User: The target is an HTH hxlR-type domain-containing protein from Actinomycetes: MSEKMLTQTLRALERDGLVRRTIHPEIPPRVEYELTELGVTLRGPLLALTDWSMRHMNEVLEARAAYDQGKEAAHESAS

The starting nanobody, numbered sequentially, is: QVQLQESGGGLVQAGGSLRLSCAASGSLSSLYIVGWYRQAPGKLRELVAAITDGGIIRYADSVKGRFTISRDNAKNTVYLQMNSLKAEDTAVYYCNAIQFTRRKITHYWGQGTQVTVSS

Expert: All structures and binding changes here are computed predictions, not measurements.

User: Is R58L predicted to be beneficial, detrimental or neutral?

Expert: Detrimental. Arg58, in the binder's CDR2, lies against the target's Met1 and Met57 and hydrogen-bonds to Ser2 and Asn58. Leucine's side chain cannot form hydrogen bonds, which may explain the loss, though the model finds no reliable pose for it.

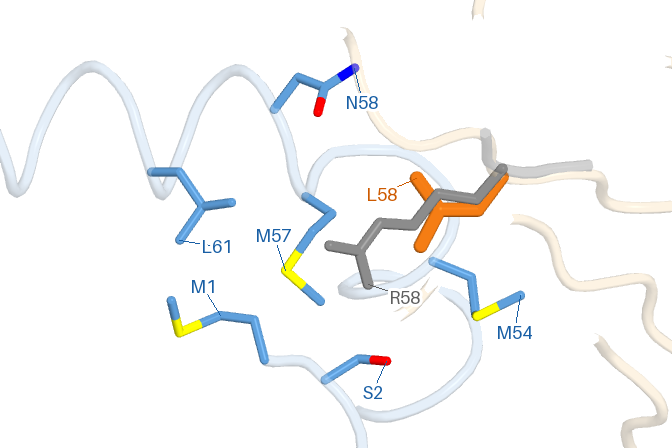
R58L near the target's Ser2, Met57 and Asn58, with the old side chain gray, the new one orange and target residues blue. The close-ups each come from a single predicted structure, whose polar contacts are dashed; the description keeps to bonds found in a majority of the models.

User: Do Y32R, R58W and K104V together leave binding unchanged?

Expert: No, predicted binding goes down. They replace CDR1's Tyr32, which rests on the target's Leu47 and Thr50, along with Arg58 and CDR3's Lys104, which forms a salt bridge with the target's Glu32. The new pose is uncertain, and no single change can be blamed.

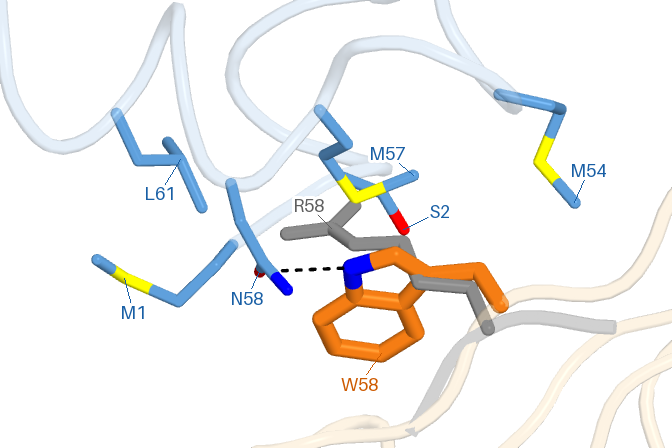
R58W beside the target's Met1, Ser2, Met57 and Asn58.

User: Does Y32R alone bind more tightly or more loosely?

Expert: Neither; it is predicted to bind about as well. Arginine keeps tyrosine's packing and backbone hydrogen bond with the target's Leu47, gives up Thr50 and gains a salt bridge to Asp51. The trade appears even, so the starting sequence remains the working design.

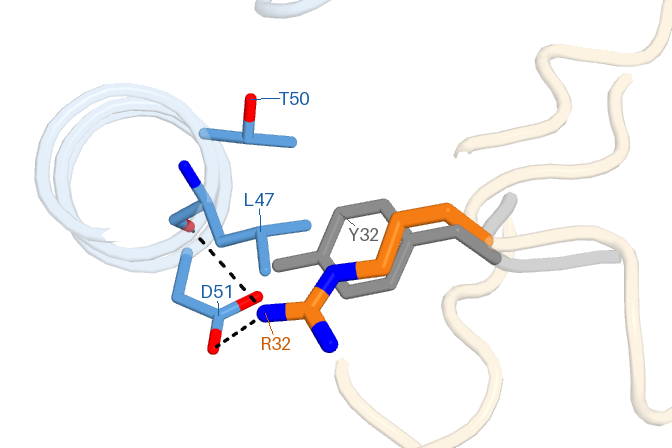
Y32R with the target's Leu47, Thr50 and Asp51.

User: What is the verdict on R103K: tighter, looser or the same?

Expert: The same, as modelled, and it is not kept. In CDR3, lysine preserves Arg103's backbone pairing with the target's Leu35 and its contact with Val40. The salt bridge to Glu37 disappears, as does the hydrogen bond from the binder's Tyr32 to the target's Leu47, suggesting neither is essential here.

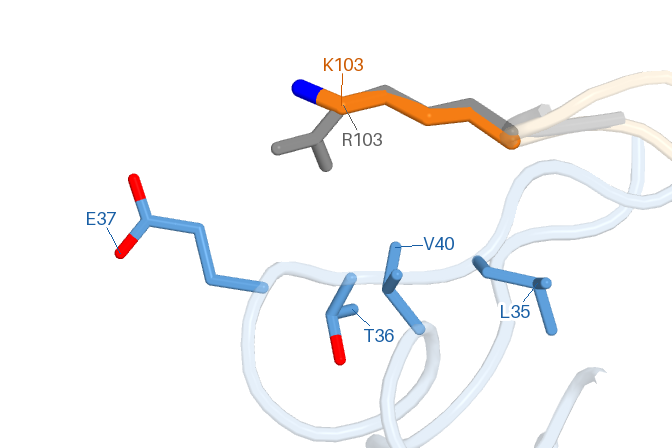
R103K near the target's Leu35, Glu37 and Val40.

User: How does a design with I33Q, R58W and Y108R rank against the working design?

Expert: Below it in predicted binding. CDR1's Ile33 loses its nonpolar side chain next to the target's Met54, and CDR3's Tyr108 becomes positively charged beside the target's Arg30. Either could be unfavorable, but without a dependable pose their effects cannot be separated from that of R58W.

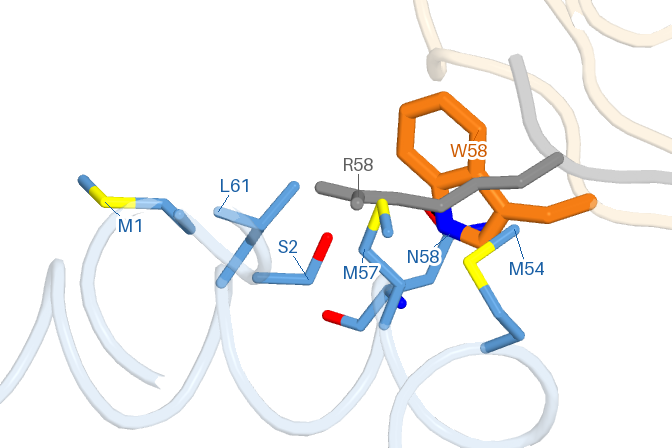
R58W among the target's Met54, Met57, Asn58 and Leu61.

User: How would R58W, K104V and H107I change the interaction?

Expert: They are predicted to strengthen it, and this becomes the working design. Trp58 lets go of the target's Met1 and Ser2 but retains Met57 and the hydrogen bond to Asn58. Val104 lies against Glu32 and Glu34 without the old salt bridge. Ile107, in CDR3, loses histidine's contact with Tyr33 but keeps Glu3 and the backbone pairing with Val31.

Elsewhere, the binder's Tyr32, Tyr37 and Arg103 gain hydrogen bonds to Asp51 and the backbones of Glu3 and Leu35, respectively. The complex may be seating better overall, but this comparison credits no individual change.

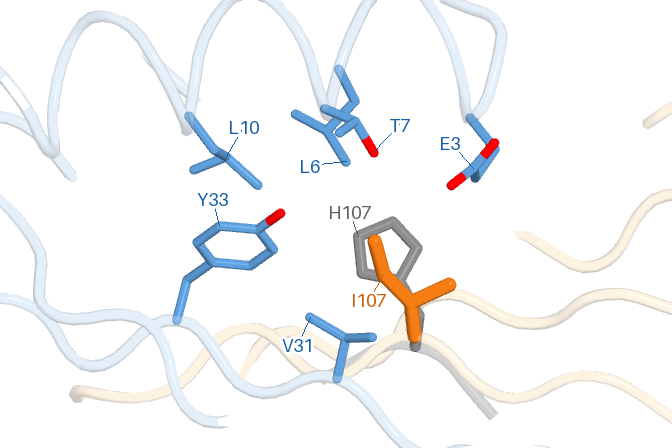
H107I with the target's Glu3, Val31 and Tyr33.

User: Which label fits I51M, F100L and R103I together: beneficial, detrimental or neutral?

Expert: Strongly detrimental, by prediction, with no trustworthy pose. The binder's Ile51, in CDR2, has no stable target contact. In CDR3, Phe100 sits against the target's Leu6, Leu46 and Leu47, while Arg103 bonds to Leu35 and touches Val40. A smaller residue at 100 or a branched one at 103 could disturb the loop's fit, though neither is isolated.

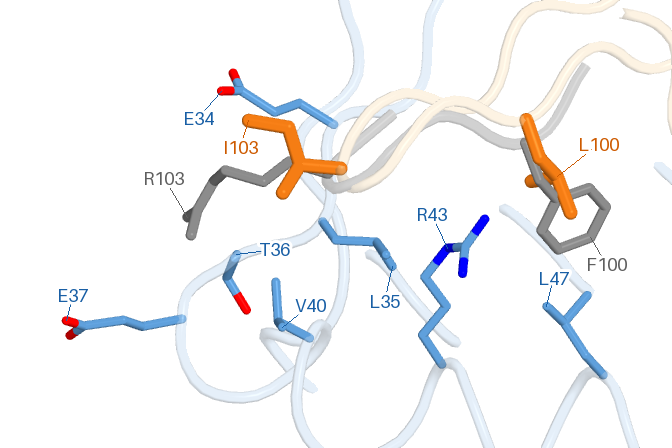
R103I and F100L near the target's Leu35, Val40 and Leu47.

User: Does Y32R leave the current working design's binding unchanged?

Expert: No, computed binding goes up, and the change is carried forward. Arginine keeps the contacts with the target's Leu47 and turns tyrosine's hydrogen bond to Asp51 into a salt bridge. That charge pairing may outweigh losing Thr50 and the contact between the binder's Phe100 and the target's Leu6.

Y32R was neutral earlier, so context matters. This design also differs from the weaker Y32R, R58W, K104V design only by H107I, which points to Ile107 as valuable in this combination.

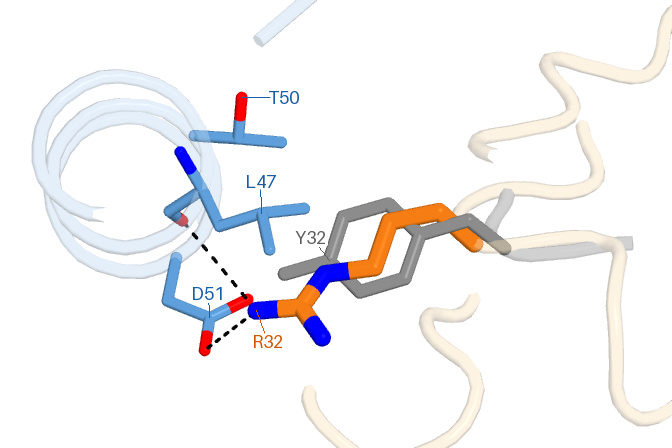
Y32R beside the target's Leu47, Thr50 and Asp51.

User: Is binding tighter or looser with W58Q?

Expert: Looser, the model predicts. Glutamine still touches the target's Met57 and adds packing and a backbone hydrogen bond with Met54, but the bond to Asn58 is gone. The binder's Leu47 and Asn96 also lose Ser2 and Glu3. Being polar seems insufficient at this position; reaching Asn58 may be what counts.

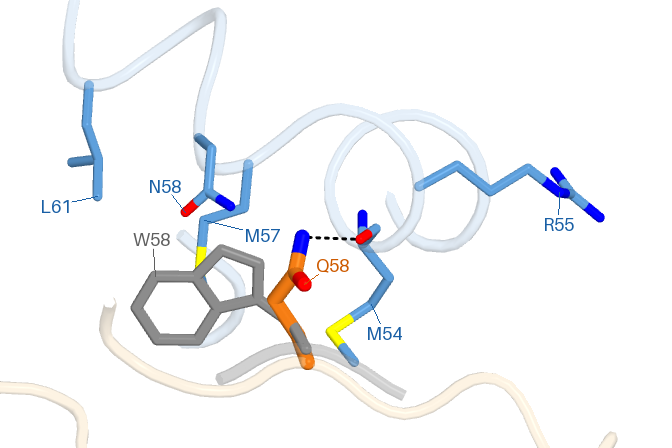
W58Q with the target's Met54, Met57 and Asn58.

User: What is the verdict on V104I, I105L and Y108F together?

Expert: Much looser predicted binding, with the pose unresolved. All three lie where CDR3 runs along the target's strand: Val104 against Glu32 and Glu34, Ile105 paired with Tyr33 and touching Leu10, and Tyr108 against Arg30. Each swap is conservative, yet this stretch evidently does not tolerate the set.

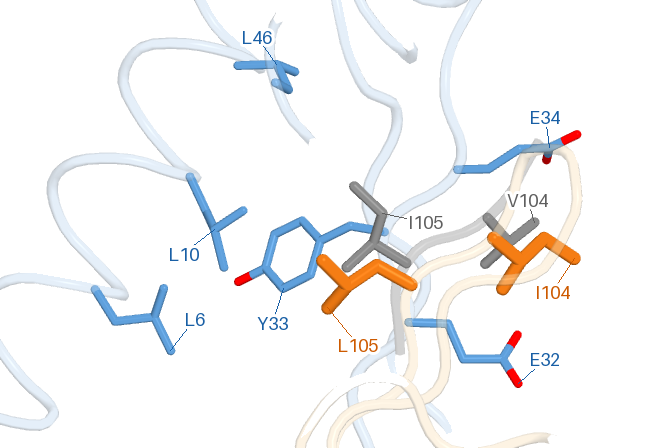
I105L and V104I near the target's Leu10, Glu32, Tyr33 and Glu34.

User: Where does I105V rank against the working design?

Expert: Far below it in the predictions. Valine retains both the backbone pairing with the target's Tyr33 and the contact with Leu10, so the contacts alone do not explain the drop. Being one carbon smaller, it may fill this hydrophobic space less completely.

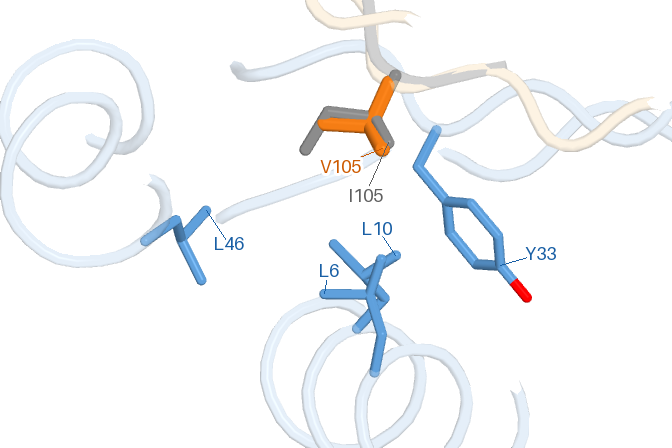
I105V among the target's Leu6, Leu10, Tyr33 and Leu46.

User: What would A50Q do to the interaction?

Expert: It is expected to weaken it greatly. Ala50, in CDR2, sets its methyl group against Met54 on the target's helix. Glutamine yields no convincing pose, and a plausible inference is that the spot cannot accommodate a longer, polar side chain.

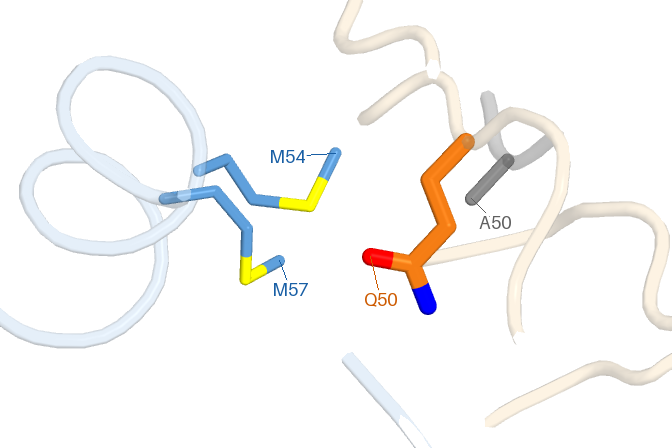
A50Q beside the target's Met54 and Met57.

User: Is Y108F alone beneficial, detrimental or neutral?

Expert: Neutral in the model, so the working design stands. Phenylalanine lies against the target's Arg30 as tyrosine does, suggesting the hydroxyl contributes little. That shifts suspicion for the earlier three-change loss toward V104I or I105L.

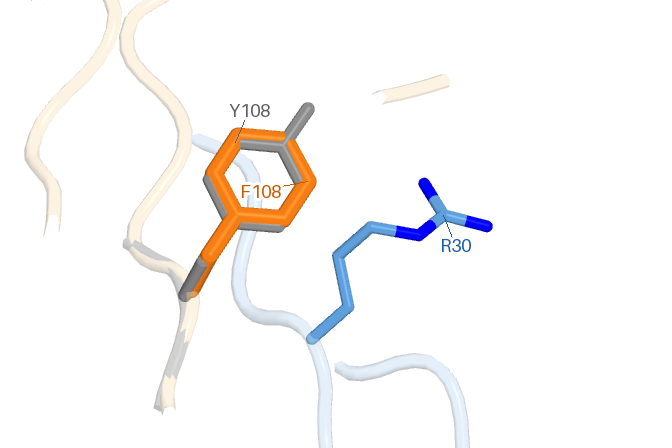
Y108F next to the target's Arg30.

User: Does Y108M leave binding unchanged?

Expert: No, predicted binding rises, and Met108 joins the working design. Its partner is still the target's Arg30, so no new contact accounts for the gain. A flexible nonpolar chain may fit along the arginine better than either aromatic ring.

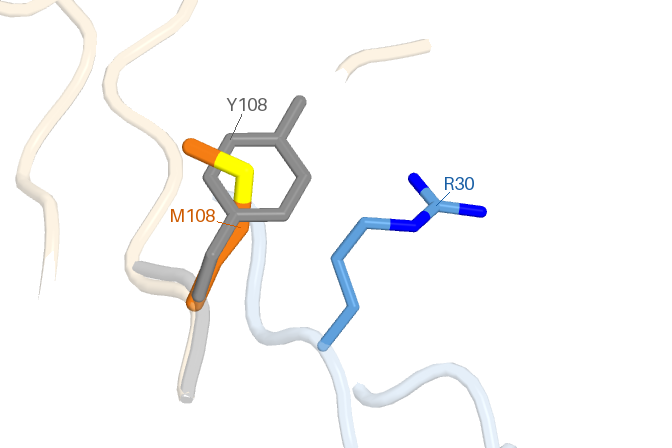
Y108M next to the target's Arg30.

User: Do I33N, W58L and V104K make binding tighter or looser?

Expert: Far looser, as computed. The binder's residue 33 shifts from the target's Thr50 to Met54. Leu58 touches Met54 and Met57 but loses Leu61 and the Asn58 hydrogen bond, while Lys104 restores the salt bridge to Glu32. Other contacts rearrange, and the binder's Arg32 loses its bond to the target's Leu47 backbone. The cause cannot be isolated, but the recovered salt bridge does not compensate.

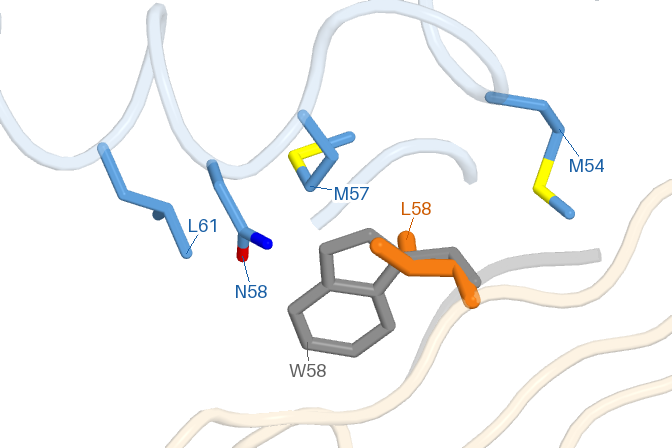
W58L with the target's Met54, Met57, Asn58 and Leu61.

User: And the verdict on I56K?

Expert: Much looser in the prediction. Ile56, in CDR2, spans Asp51, Met54 and Arg55 on the target's helix. Lysine touches only Arg55, bringing like charges together, and the binder's Arg32 loses its hydrogen bond to the target's Leu47. A few contacts appear elsewhere, but this patch seems to prefer a compact hydrophobic residue.

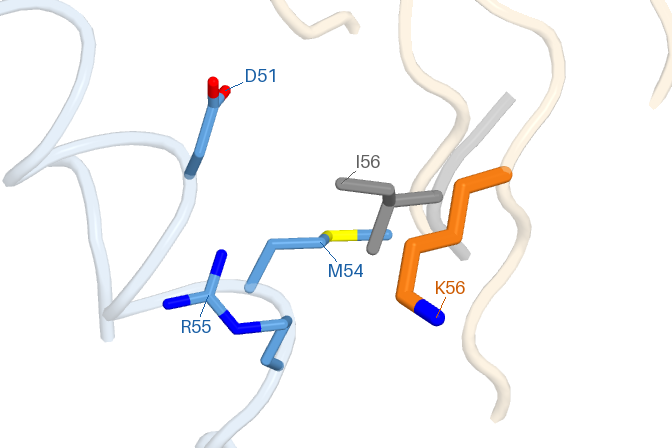
I56K near the target's Asp51, Met54 and Arg55.

User: How do R32Y, W58L and R102P together rank against the working design?

Expert: Far below it in modelled binding. Tyr32 regains the target's Thr50 but forfeits the Asp51 salt bridge and the Leu47 hydrogen bond. Leu58 again misses Asn58 and Leu61. In CDR3, Arg102's backbone bond to the target's Arg43 vanishes, with proline only grazing Leu35 and Arg43. The binder's Ile33 and Ile56 lose contacts too, so the damage may be shared.

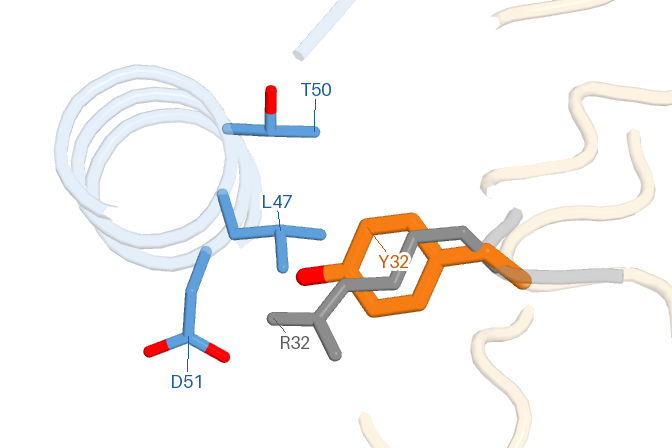
R32Y with the target's Leu47, Thr50 and Asp51.

User: Which design is best overall?

Expert: The one carrying Y32R, R58W, K104V, H107I and Y108M. It is predicted to bind far better than the start, with a confidently modelled interface: QVQLQESGGGLVQAGGSLRLSCAASGSLSSLRIVGWYRQAPGKLRELVAAITDGGIIWYADSVKGRFTISRDNAKNTVYLQMNSLKAEDTAVYYCNAIQFTRRVITIMWGQGTQVTVSS

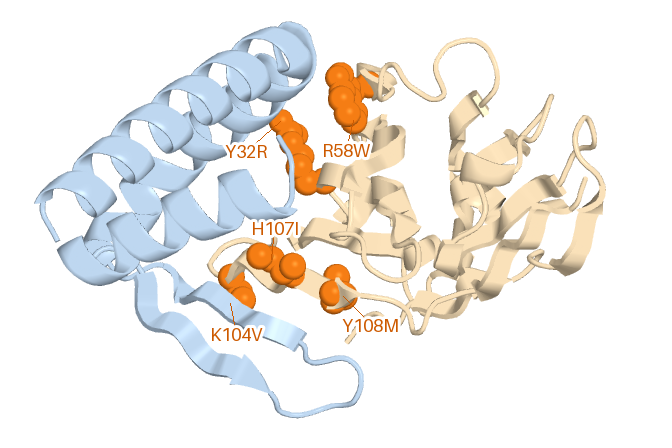
The final complex, with the target pale blue, the binder pale orange and side chains that differ from the start as orange spheres.

User: What does this target want from a binder?

Expert: The predictions favor gripping two surfaces. Along the target's strand, CDR3 positions 103, 105 and 107 pair backbone to backbone with Leu35, Tyr33 and Val31. Isoleucine is favored at 105, against Leu10, and also at 107, at least alongside Arg32, Trp58 and Val104. Methionine is preferred to an aromatic ring at 108, against Arg30. Salt bridges from 103 and 104 appear dispensable.

Along the helix from the target's Leu47 to Leu61, the predictions favor small Ala50 against Met54, hydrophobic Ile56 beside it, and a large residue such as Trp58 that covers Met57 while hydrogen-bonding to Asn58. The binder's Phe100 rests on Leu47, and Arg32 pairs with Asp51, though its benefit depends on the other changes.

They argue against shortening Ile105, putting a long polar chain at 50 or a positive charge at 56, and using leucine or glutamine at 58.